Mutations in a minibinder against Protein ElaA

Target, Protein ElaA: MEWTCKAFADLSTIELYQILQLRAAVFVVEQHCVYQDLDGKDLKGYHLIGWHNGAAVAYTRLLPKDVSYREQSIGRVVTAQTYRALGLGRVLMEQSIEASYRLFGKNPIRIGAQQHLKRFYESLGFQQASDVYEEDGIPHIEMVKS

Starting binder: DERRERLLAIARRYAEEGFEAVEEYLDELSPKERRLFYVFKEGYEDTGETKEEYLEDLAFAYDWLNR

Here is the predicted structure of the unmutated complex.
């Protein structure tokens, strides 16, 4: 598994296509959610990609302070369906936390998490920081790793 | 609630027997229920949570959304 992390402007067109293809495959097709995934924040972000055999199989978007939240953030957490049995989601988040610290400093990280993933994110040091709210038909909470 | 129990039964069978065991039954779910199934399946596959945790979380989400 190889990992890359690039600012938007440093992505090749092929890399960008693979990122958006993976996000669409999971968030729109697999999760059956019609929504505007391209929210303008990709331009301000760093794109962490996990590669296996030349394919993008894991991804997060790393944002600096004052883009989604006052805190730096991790979002668009996605793994390719065929790679999930390998514990890839935890590895992806560990890589993302480390990359966020390297890029933006060792400061609090805020995420918007699907509520059912609370225990998973708690195991990575995040704590619930909001009440449950509905987003795109799914219960969510905000969480902060301090 | 018959719909709640149907959703949870399909999710339990998926967790015990795999997706192919339930694929043909997904058309029996409403669009919202089917979406919950797929979202929670993705989480289960990604996180290594236990079967019991997966089903508990799905039940909570269903109940919260239908409050």
């Amino acid at each position: 598994m190889e990992w890359t992390c690039k600012a938007f402007a440093d992505l090749s067109t092929i890399e960008l296509y693979q990122i958006l293809q993976l996000r669409a495959a999971v968030f729109v097709v697999e999760q059956h959610c019609v929504y505007q995934d391209l929210d303008g924040k990709d331009l301000k972000g760093y794109h962490l990609i996990g590669w296996h055999n030349g394919a993008a199989v894991a991804y997060t978007r790393l944002l600096p302070k004052d883009v989604s939240y006052r805190e730096q953030s991790i979002g668009r957490v996605v793994t390719a369906q065929t790679y999930r049995a390998l514990g890839l989601g935890r590895v992806l988040m560990e890589q993302s936390i480390e990359a966020s610290y390297r890029l933006f400093g060792k400061n609090p990280i805020r995420i918007g998490a699907q509520q059912h993933l609370k225990r998973f994110y708690e195991s990575l040091g995040f704590q619930q920081a909001s009440d449950v709210y509905e987003e795109d038909g799914i219960p969510h909470i905000e969480m902060v790793k301090s | 609630d018959e719909r709640r129990e149907r959703l949870l039964a399909i999710a339990r069978r998926y967790a015990e027997e795999g997706f192919e065991a339930v694929e043909e039954y997904l058309d029996e779910l409403s669009p919202k229920e089917r979406r919950l199934f797929y979202v929670f399946k993705e989480g289960y596959e990604d996180t290594g949570e236990t079967k019991e945790e997966y089903l508990e979380d799905l039940a909570f989400a269903y109940d919260w959304l239908n409050r």

All structures and outcomes here are computed predictions, and none has been confirmed by experiment.

1. Q: Binder loop residue E49 grazes target H116 and R119, while A61 in helix 4 rests on target P139. What does E49->R/A61->I do? A: Predicted affinity is much lower, and the starting binder remains the running best. No reliable placement emerges, so contacts cannot explain the result. Arginine may be repelled by target R119, or the branched isoleucine may crowd P139.

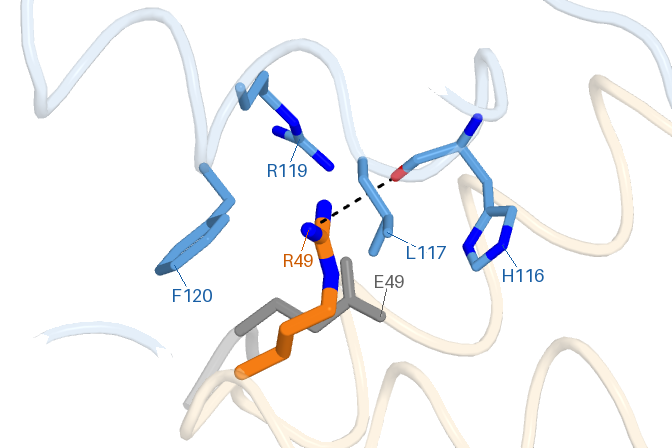
Binder E49->R near target H116, L117, R119 and F120, with the old side chain gray, the new one orange and target residues blue. Throughout, dashed lines are the polar contacts of just the one model drawn; a bond that most other predictions lack is treated as absent in the text.

2. Q: Binder E45 in helix 3 forms a salt bridge with target R84, close to the like charge of target E30, and binder E53 in helix 4 pairs with target R119. How does E45->Y/E53->S fare? A: The modelled interaction gets weaker. The serine hydrogen-bonds to R119, but the tyrosine only brushes target R84 and A85, and binder E42 now lies near target E30. Looser contact with both arginines probably contributes, as may repulsion between the acids.

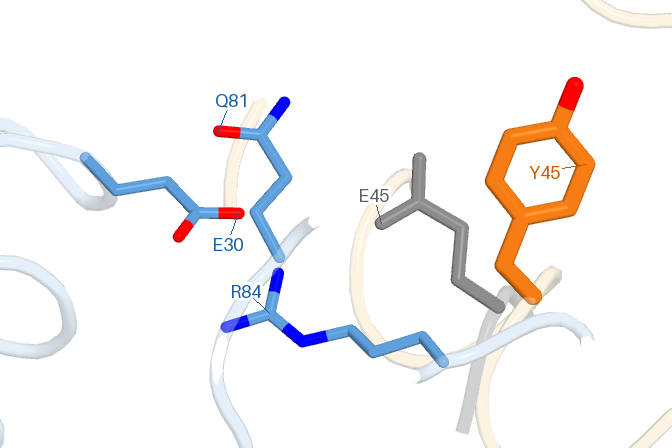
Binder E45->Y beside target E30, Q81 and R84.

3. Q: Binder V39 in helix 3 sits against target Q31 and I138, and binder L65 in helix 4 against target E134, G137 and P139. What follows from V39->Y/L65->I? A: The design has far lower predicted affinity. The tyrosine hydrogen-bonds to target Q31 and reaches Q114, while the isoleucine trades target G137 for I138. However, binder R35 loses its hydrogen bond to the Q31 backbone and its packing against Q31 and I138. The large ring may be making its contacts at a neighbour's expense.

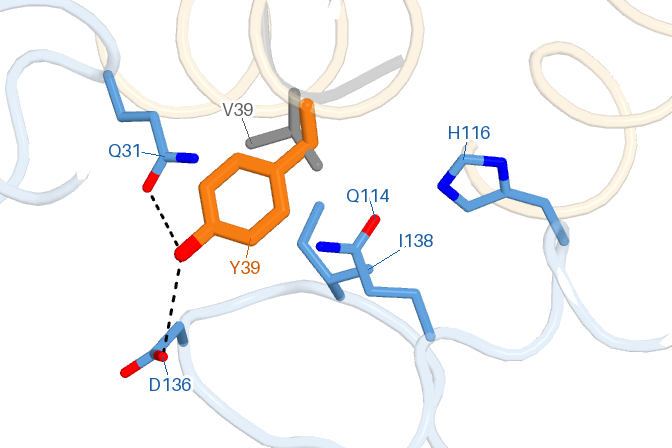
Binder V39->Y among target Q31, Q114, H116, D136 and I138.

4. Q: In binder helix 3, K41 lightly touches target E30 and Q81, and binder G43 just reaches target H116 and L117. What happens with K41->Y/G43->M? A: The modelled interaction becomes much weaker. The binder's position is too uncertain for new contacts to be read. One possibility is that methionine does not fit where glycine let the helix approach the target, though the tyrosine could also be responsible.

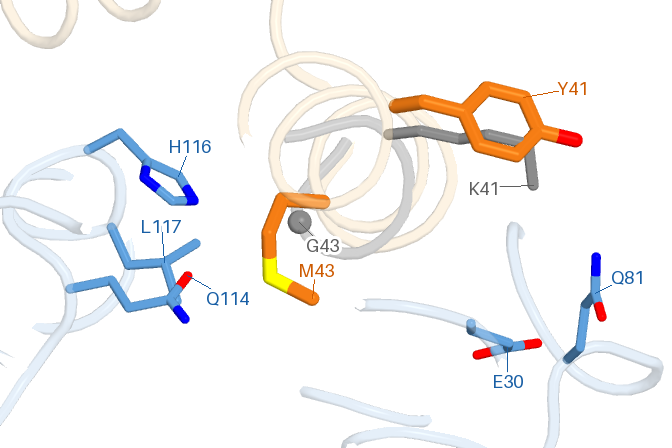
Binder K41->Y/G43->M with target E30, Q81, Q114, H116 and L117.

5. Q: Suppose binder K41, at the fringe of target E30 and Q81, is shortened, while binder E45, the partner of target R84, becomes aromatic. How does K41->S/E45->Y compare with the running best? A: Predicted affinity is much lower. The serine has no lasting target contact, and the tyrosine merely skims target R84 and A85. Binder D46 also loses its salt bridge to R84, and binder E42 comes near target E30. Poorer engagement of R84 is a plausible cause.

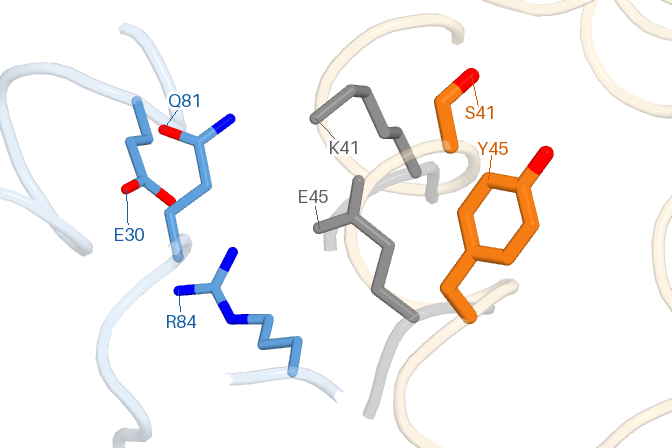
Binder K41->S/E45->Y near target E30, Q81 and R84.

6. Q: Along binder helix 3, Y38 leans on target H32, and binder E42 on target R84. What is the effect of Y38->S/E42->G? A: Predicted affinity is higher, and this design becomes the running best, with both mutations carried forward. The serine only grazes target E30, Q31 and H32, the glycine hardly reaches E30 and R84, and binder D46 loses its salt bridge to R84. These contacts do not explain the gain. Removing a negative charge from the neighbourhood of target E30 may help, but neither mutation is tested alone.

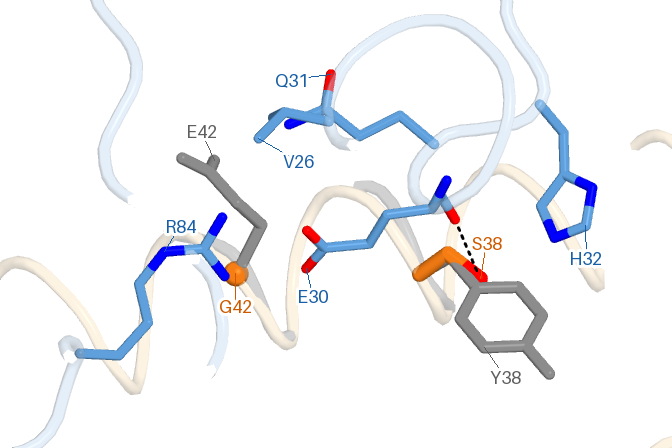
Binder Y38->S/E42->G facing target V26, E30, Q31, H32 and R84.

7. Q: Binder V39 lies against target Q31 and I138, and binder T47, also in helix 3, meets target F120. What does V39->S/T47->D bring? A: A much weaker modelled interaction results. The serine hydrogen-bonds to target Q114 and keeps I138 but loses Q31, while the aspartate still meets F120. A likely cost is setting polar groups against these hydrophobic side chains, especially a carboxylate that must shed water to sit there.

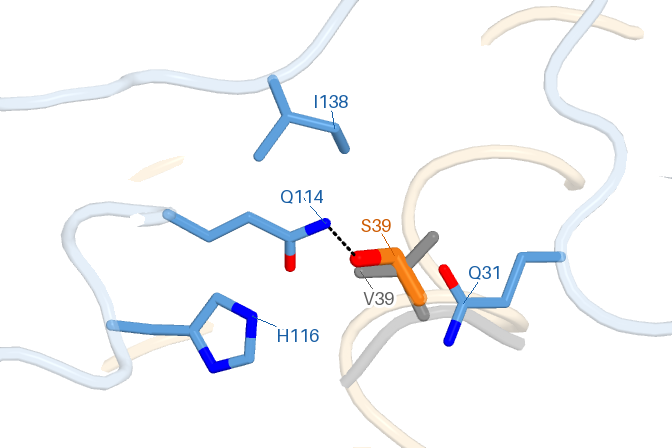
Binder V39->S among target Q31, Q114, H116 and I138.

8. Q: Binder R34 in helix 3 makes glancing contact with target H32, while binder E45 pairs with target R84. How does R34->Y/E45->Y turn out? A: Predicted affinity is lower than for the running best. Binder Y34 settles against H32, but binder Y45 again scarcely reaches target R84 and A85. Whatever the new contact with histidine offers, it apparently fails to offset the loosened hold on R84.

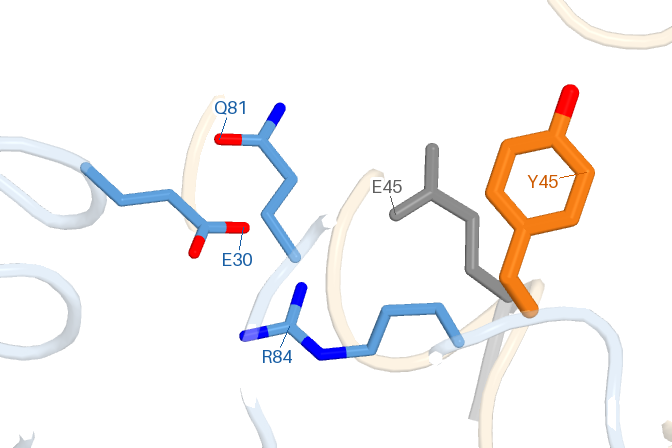
Binder E45->Y with target E30, Q81 and R84.

9. Q: Binder S38 brushes target E30, Q31 and H32, and its neighbour V39 contacts target Q31 and I138. What comes of S38->Y/V39->P? A: The modelled interaction gets far weaker, and no dependable bound arrangement is found. Proline is the likelier culprit, since the starting binder accommodates Y38. It lacks the backbone NH needed for helical hydrogen bonding and could distort helix 3 where it meets the target.

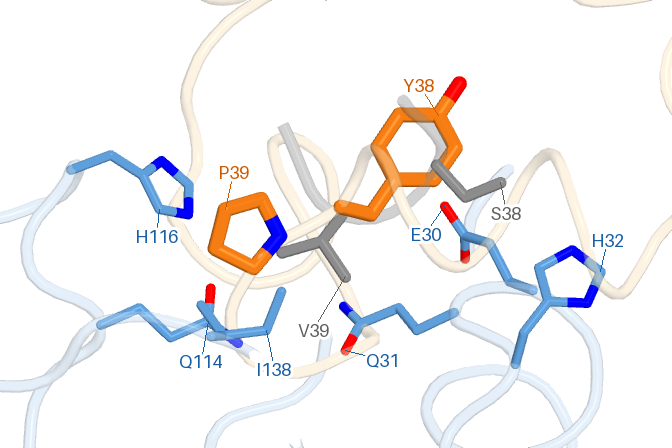
Binder S38->Y/V39->P, overlaid on the earlier design's pose, with target E30, Q31, H32, Q114, H116 and I138.

10. Q: Binder L36 in helix 3 is in faint contact with target G137 and I138, and binder F60 in helix 4 rests on target Q115. What does L36->V/F60->Y do? A: Predicted affinity drops sharply. Both positions keep their contacts, and binder F40 even gains one with target I138, so the contacts offer no explanation. Valine's lower preference for helices or an awkwardly placed tyrosine hydroxyl might be involved.

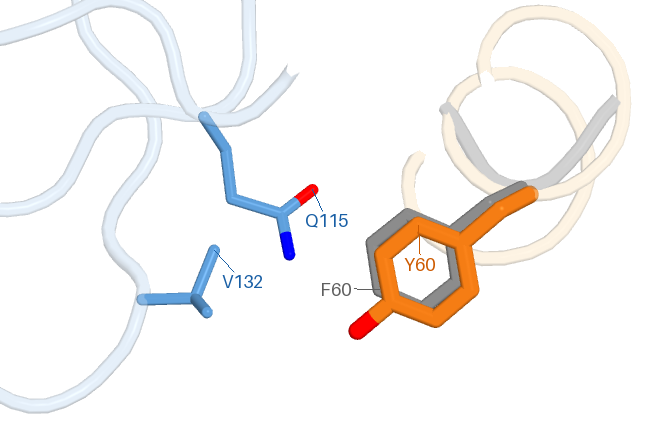
Binder F60->Y beside target Q115 and V132.

11. Q: With binder E45 paired to target R84 and binder F60 lying on target Q115, how does E45->F/F60->M perform? A: The modelled interaction is much weaker. The new phenylalanine only skims target R84 and A85, the methionine finds no consistent partner, and binder D46 stops packing against target T79. Both sites may contribute: a ring at position 45 again engages R84 poorly, and a flexible chain at 60 does not reproduce the flat aromatic surface.

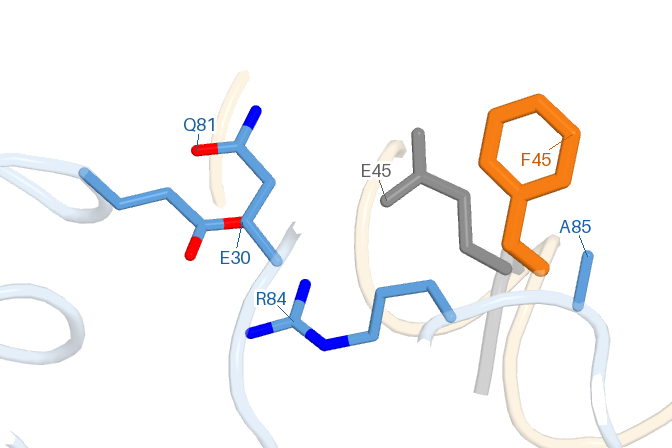
Binder E45->F near target E30, Q81, R84 and A85.

12. Q: In binder helix 4, A61 touches target P139, and binder W64 spreads across target V132, Y133, E134 and P139. What is the result of A61->Y/W64->F? A: Predicted affinity is far lower. The complex cannot be modelled with confidence, so any reason is tentative. Tyrosine may be too bulky beside P139, as isoleucine may be in design 1, and phenylalanine offers less surface than tryptophan for covering this patch.

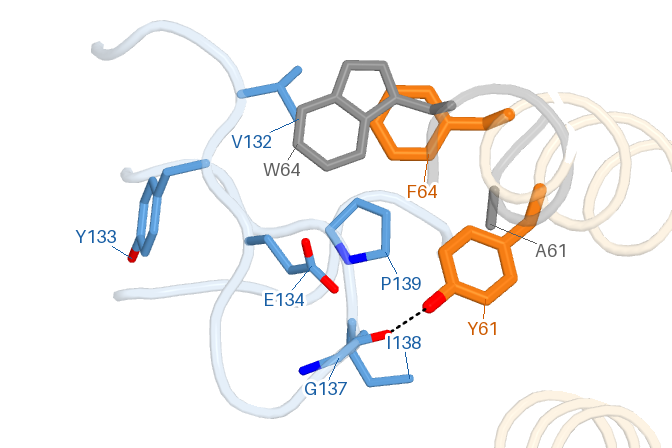
Binder A61->Y/W64->F with target V132, Y133, E134, G137, I138 and P139.

13. Q: Binder E45 bridges to target R84, and binder L65 fits against target E134, G137 and P139. Where does E45->Y/L65->W lead? A: It leads to a much weaker modelled interaction, with no trustworthy pose to inspect. Designs 2, 5 and 8 still dock with Y45, which hints that the large tryptophan adds a problem of its own, perhaps by crowding the target near G137.

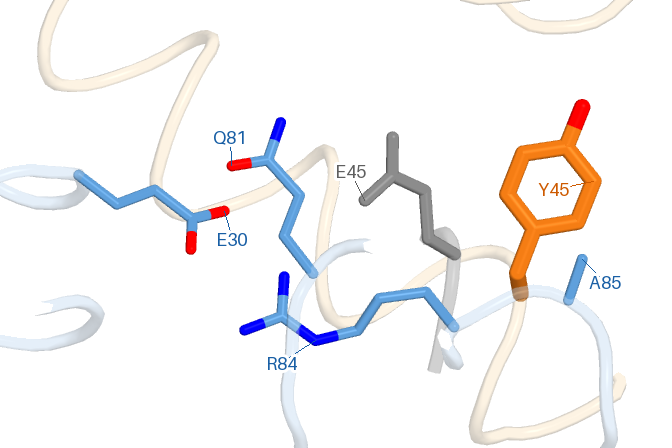
Binder E45->Y alongside target E30, Q81, R84 and A85.

14. Q: Binder F40 in helix 3 lies against target H116, and binder A61 against target P139. What happens with F40->Y/A61->G? A: The modelled interaction gets stronger, and both mutations join the running best. The tyrosine keeps the H116 contact, the glycine only grazes P139, and binder V39 now reaches H116 too. Removing a methyl group may let the helices settle differently, or the hydroxyl may suit the polar surroundings of the histidine. The two effects cannot be separated here.

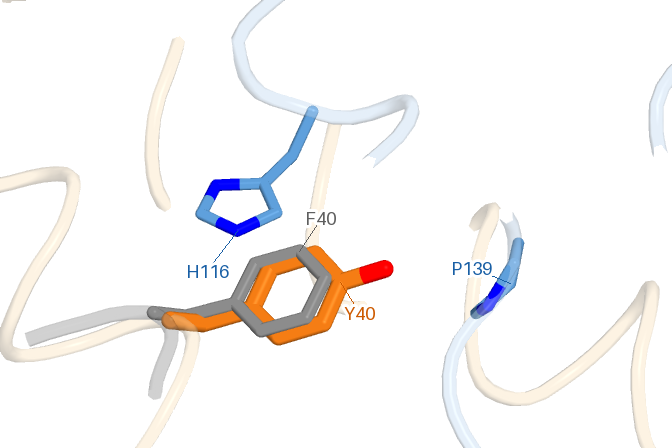
Binder F40->Y with target H116 and P139.

15. Q: Binder G42 hardly touches target E30 and R84, while binder E45 forms its salt bridge to R84 close to E30. How does G42->Q/E45->D compare? A: Predicted affinity is about the same, so the running best stands. The glutamine hydrogen-bonds to target Q31 and contacts R84. The aspartate stays against R84, losing both the salt bridge and the close approach to E30, and binder R35 loses packing against target D136. These gains and losses may roughly cancel.

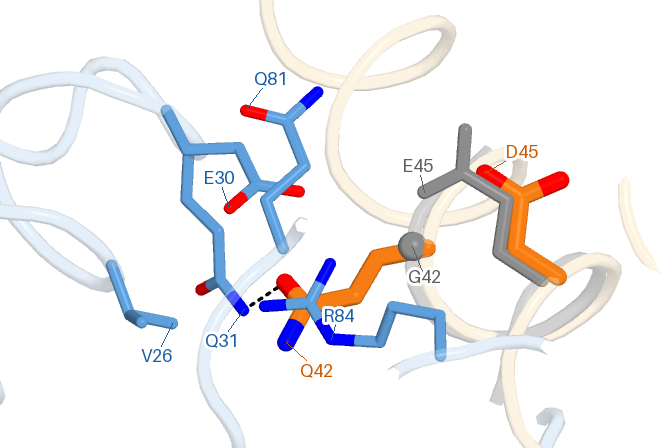
Binder G42->Q/E45->D near target V26, E30, Q31, Q81 and R84.

16. Q: In the running best, binder S38 hydrogen-bonds to the backbone of target E30, and binder E45 pairs with target R84. What does S38->Y/E45->D do? A: The modelled interaction is essentially unchanged, and neither mutation is kept. The tyrosine returns to target H32, and the aspartate remains against R84. Binder R34 and R35 lose packing against target H32 and D136 respectively, and binder E49 loses a salt bridge to target R119. With design 15, this suggests that staying close to R84 matters more at position 45 than the salt bridge itself.

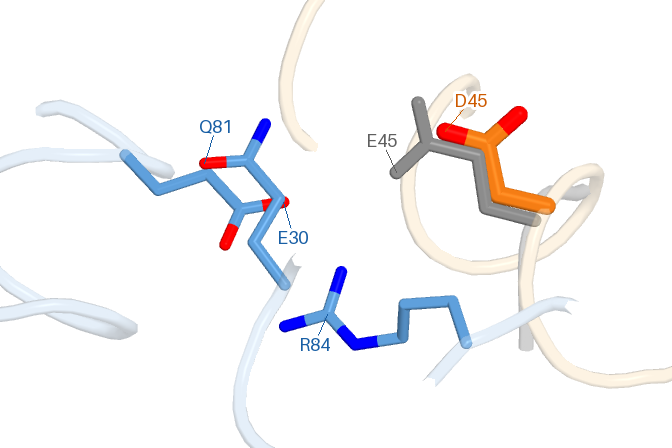
Binder E45->D beside target E30, Q81 and R84.

The best overall is design 14, which carries Y38->S/F40->Y/E42->G/A61->G and has a confidently modelled interface and higher predicted affinity than the start.

Its sequence is: DERRERLLAIARRYAEEGFEAVEEYLDELSPKERRLFSVYKGGYEDTGETKEEYLEDLAFGYDWLNR

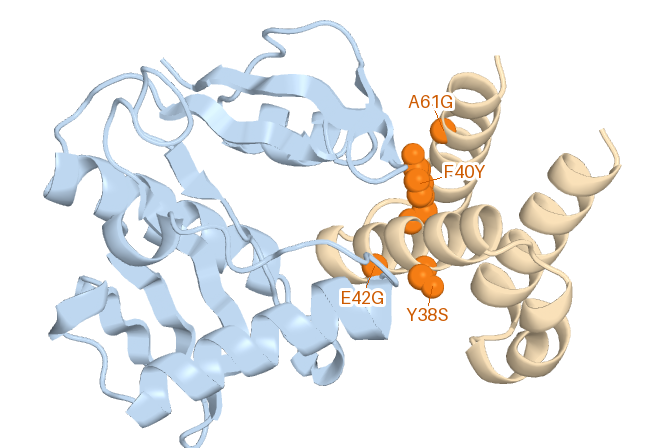
The whole final complex, with the target pale blue, the binder pale orange and the side chains that differ from the start as orange spheres.

The predictions favor a binder that meets ElaA through helices 3 and 4. In helix 3, binder R35 hydrogen-bonds to the backbone of target Q31, H32 and D136. A compact hydrophobic residue at binder position 39 fits target Q31, H116 and I138, an aromatic ring at 40 meets target H116, and uncharged binder T47 lies on target F120. Acids at binder positions 45 and 46 stay against target R84, with the latter hydrogen-bonding to target T79. Position 42 appears to suit a neutral residue, while 38 accepts serine or tyrosine.

Binder E49 in the loop and E53 and D57 in helix 4 supply negative charge around target R119. Binder F60 covers target Q115, binder W64 and L65 cover the patch around target E134 and P139, and position 61 seems best kept small. The predictions disfavor designs with aromatics at binder position 45, bulk at 43 or 61, tyrosine, serine or proline at 39, aspartate at 47, or the replacements tried at 60, 64 and 65. Because the mutations come in pairs, each preference at a single position remains an inference.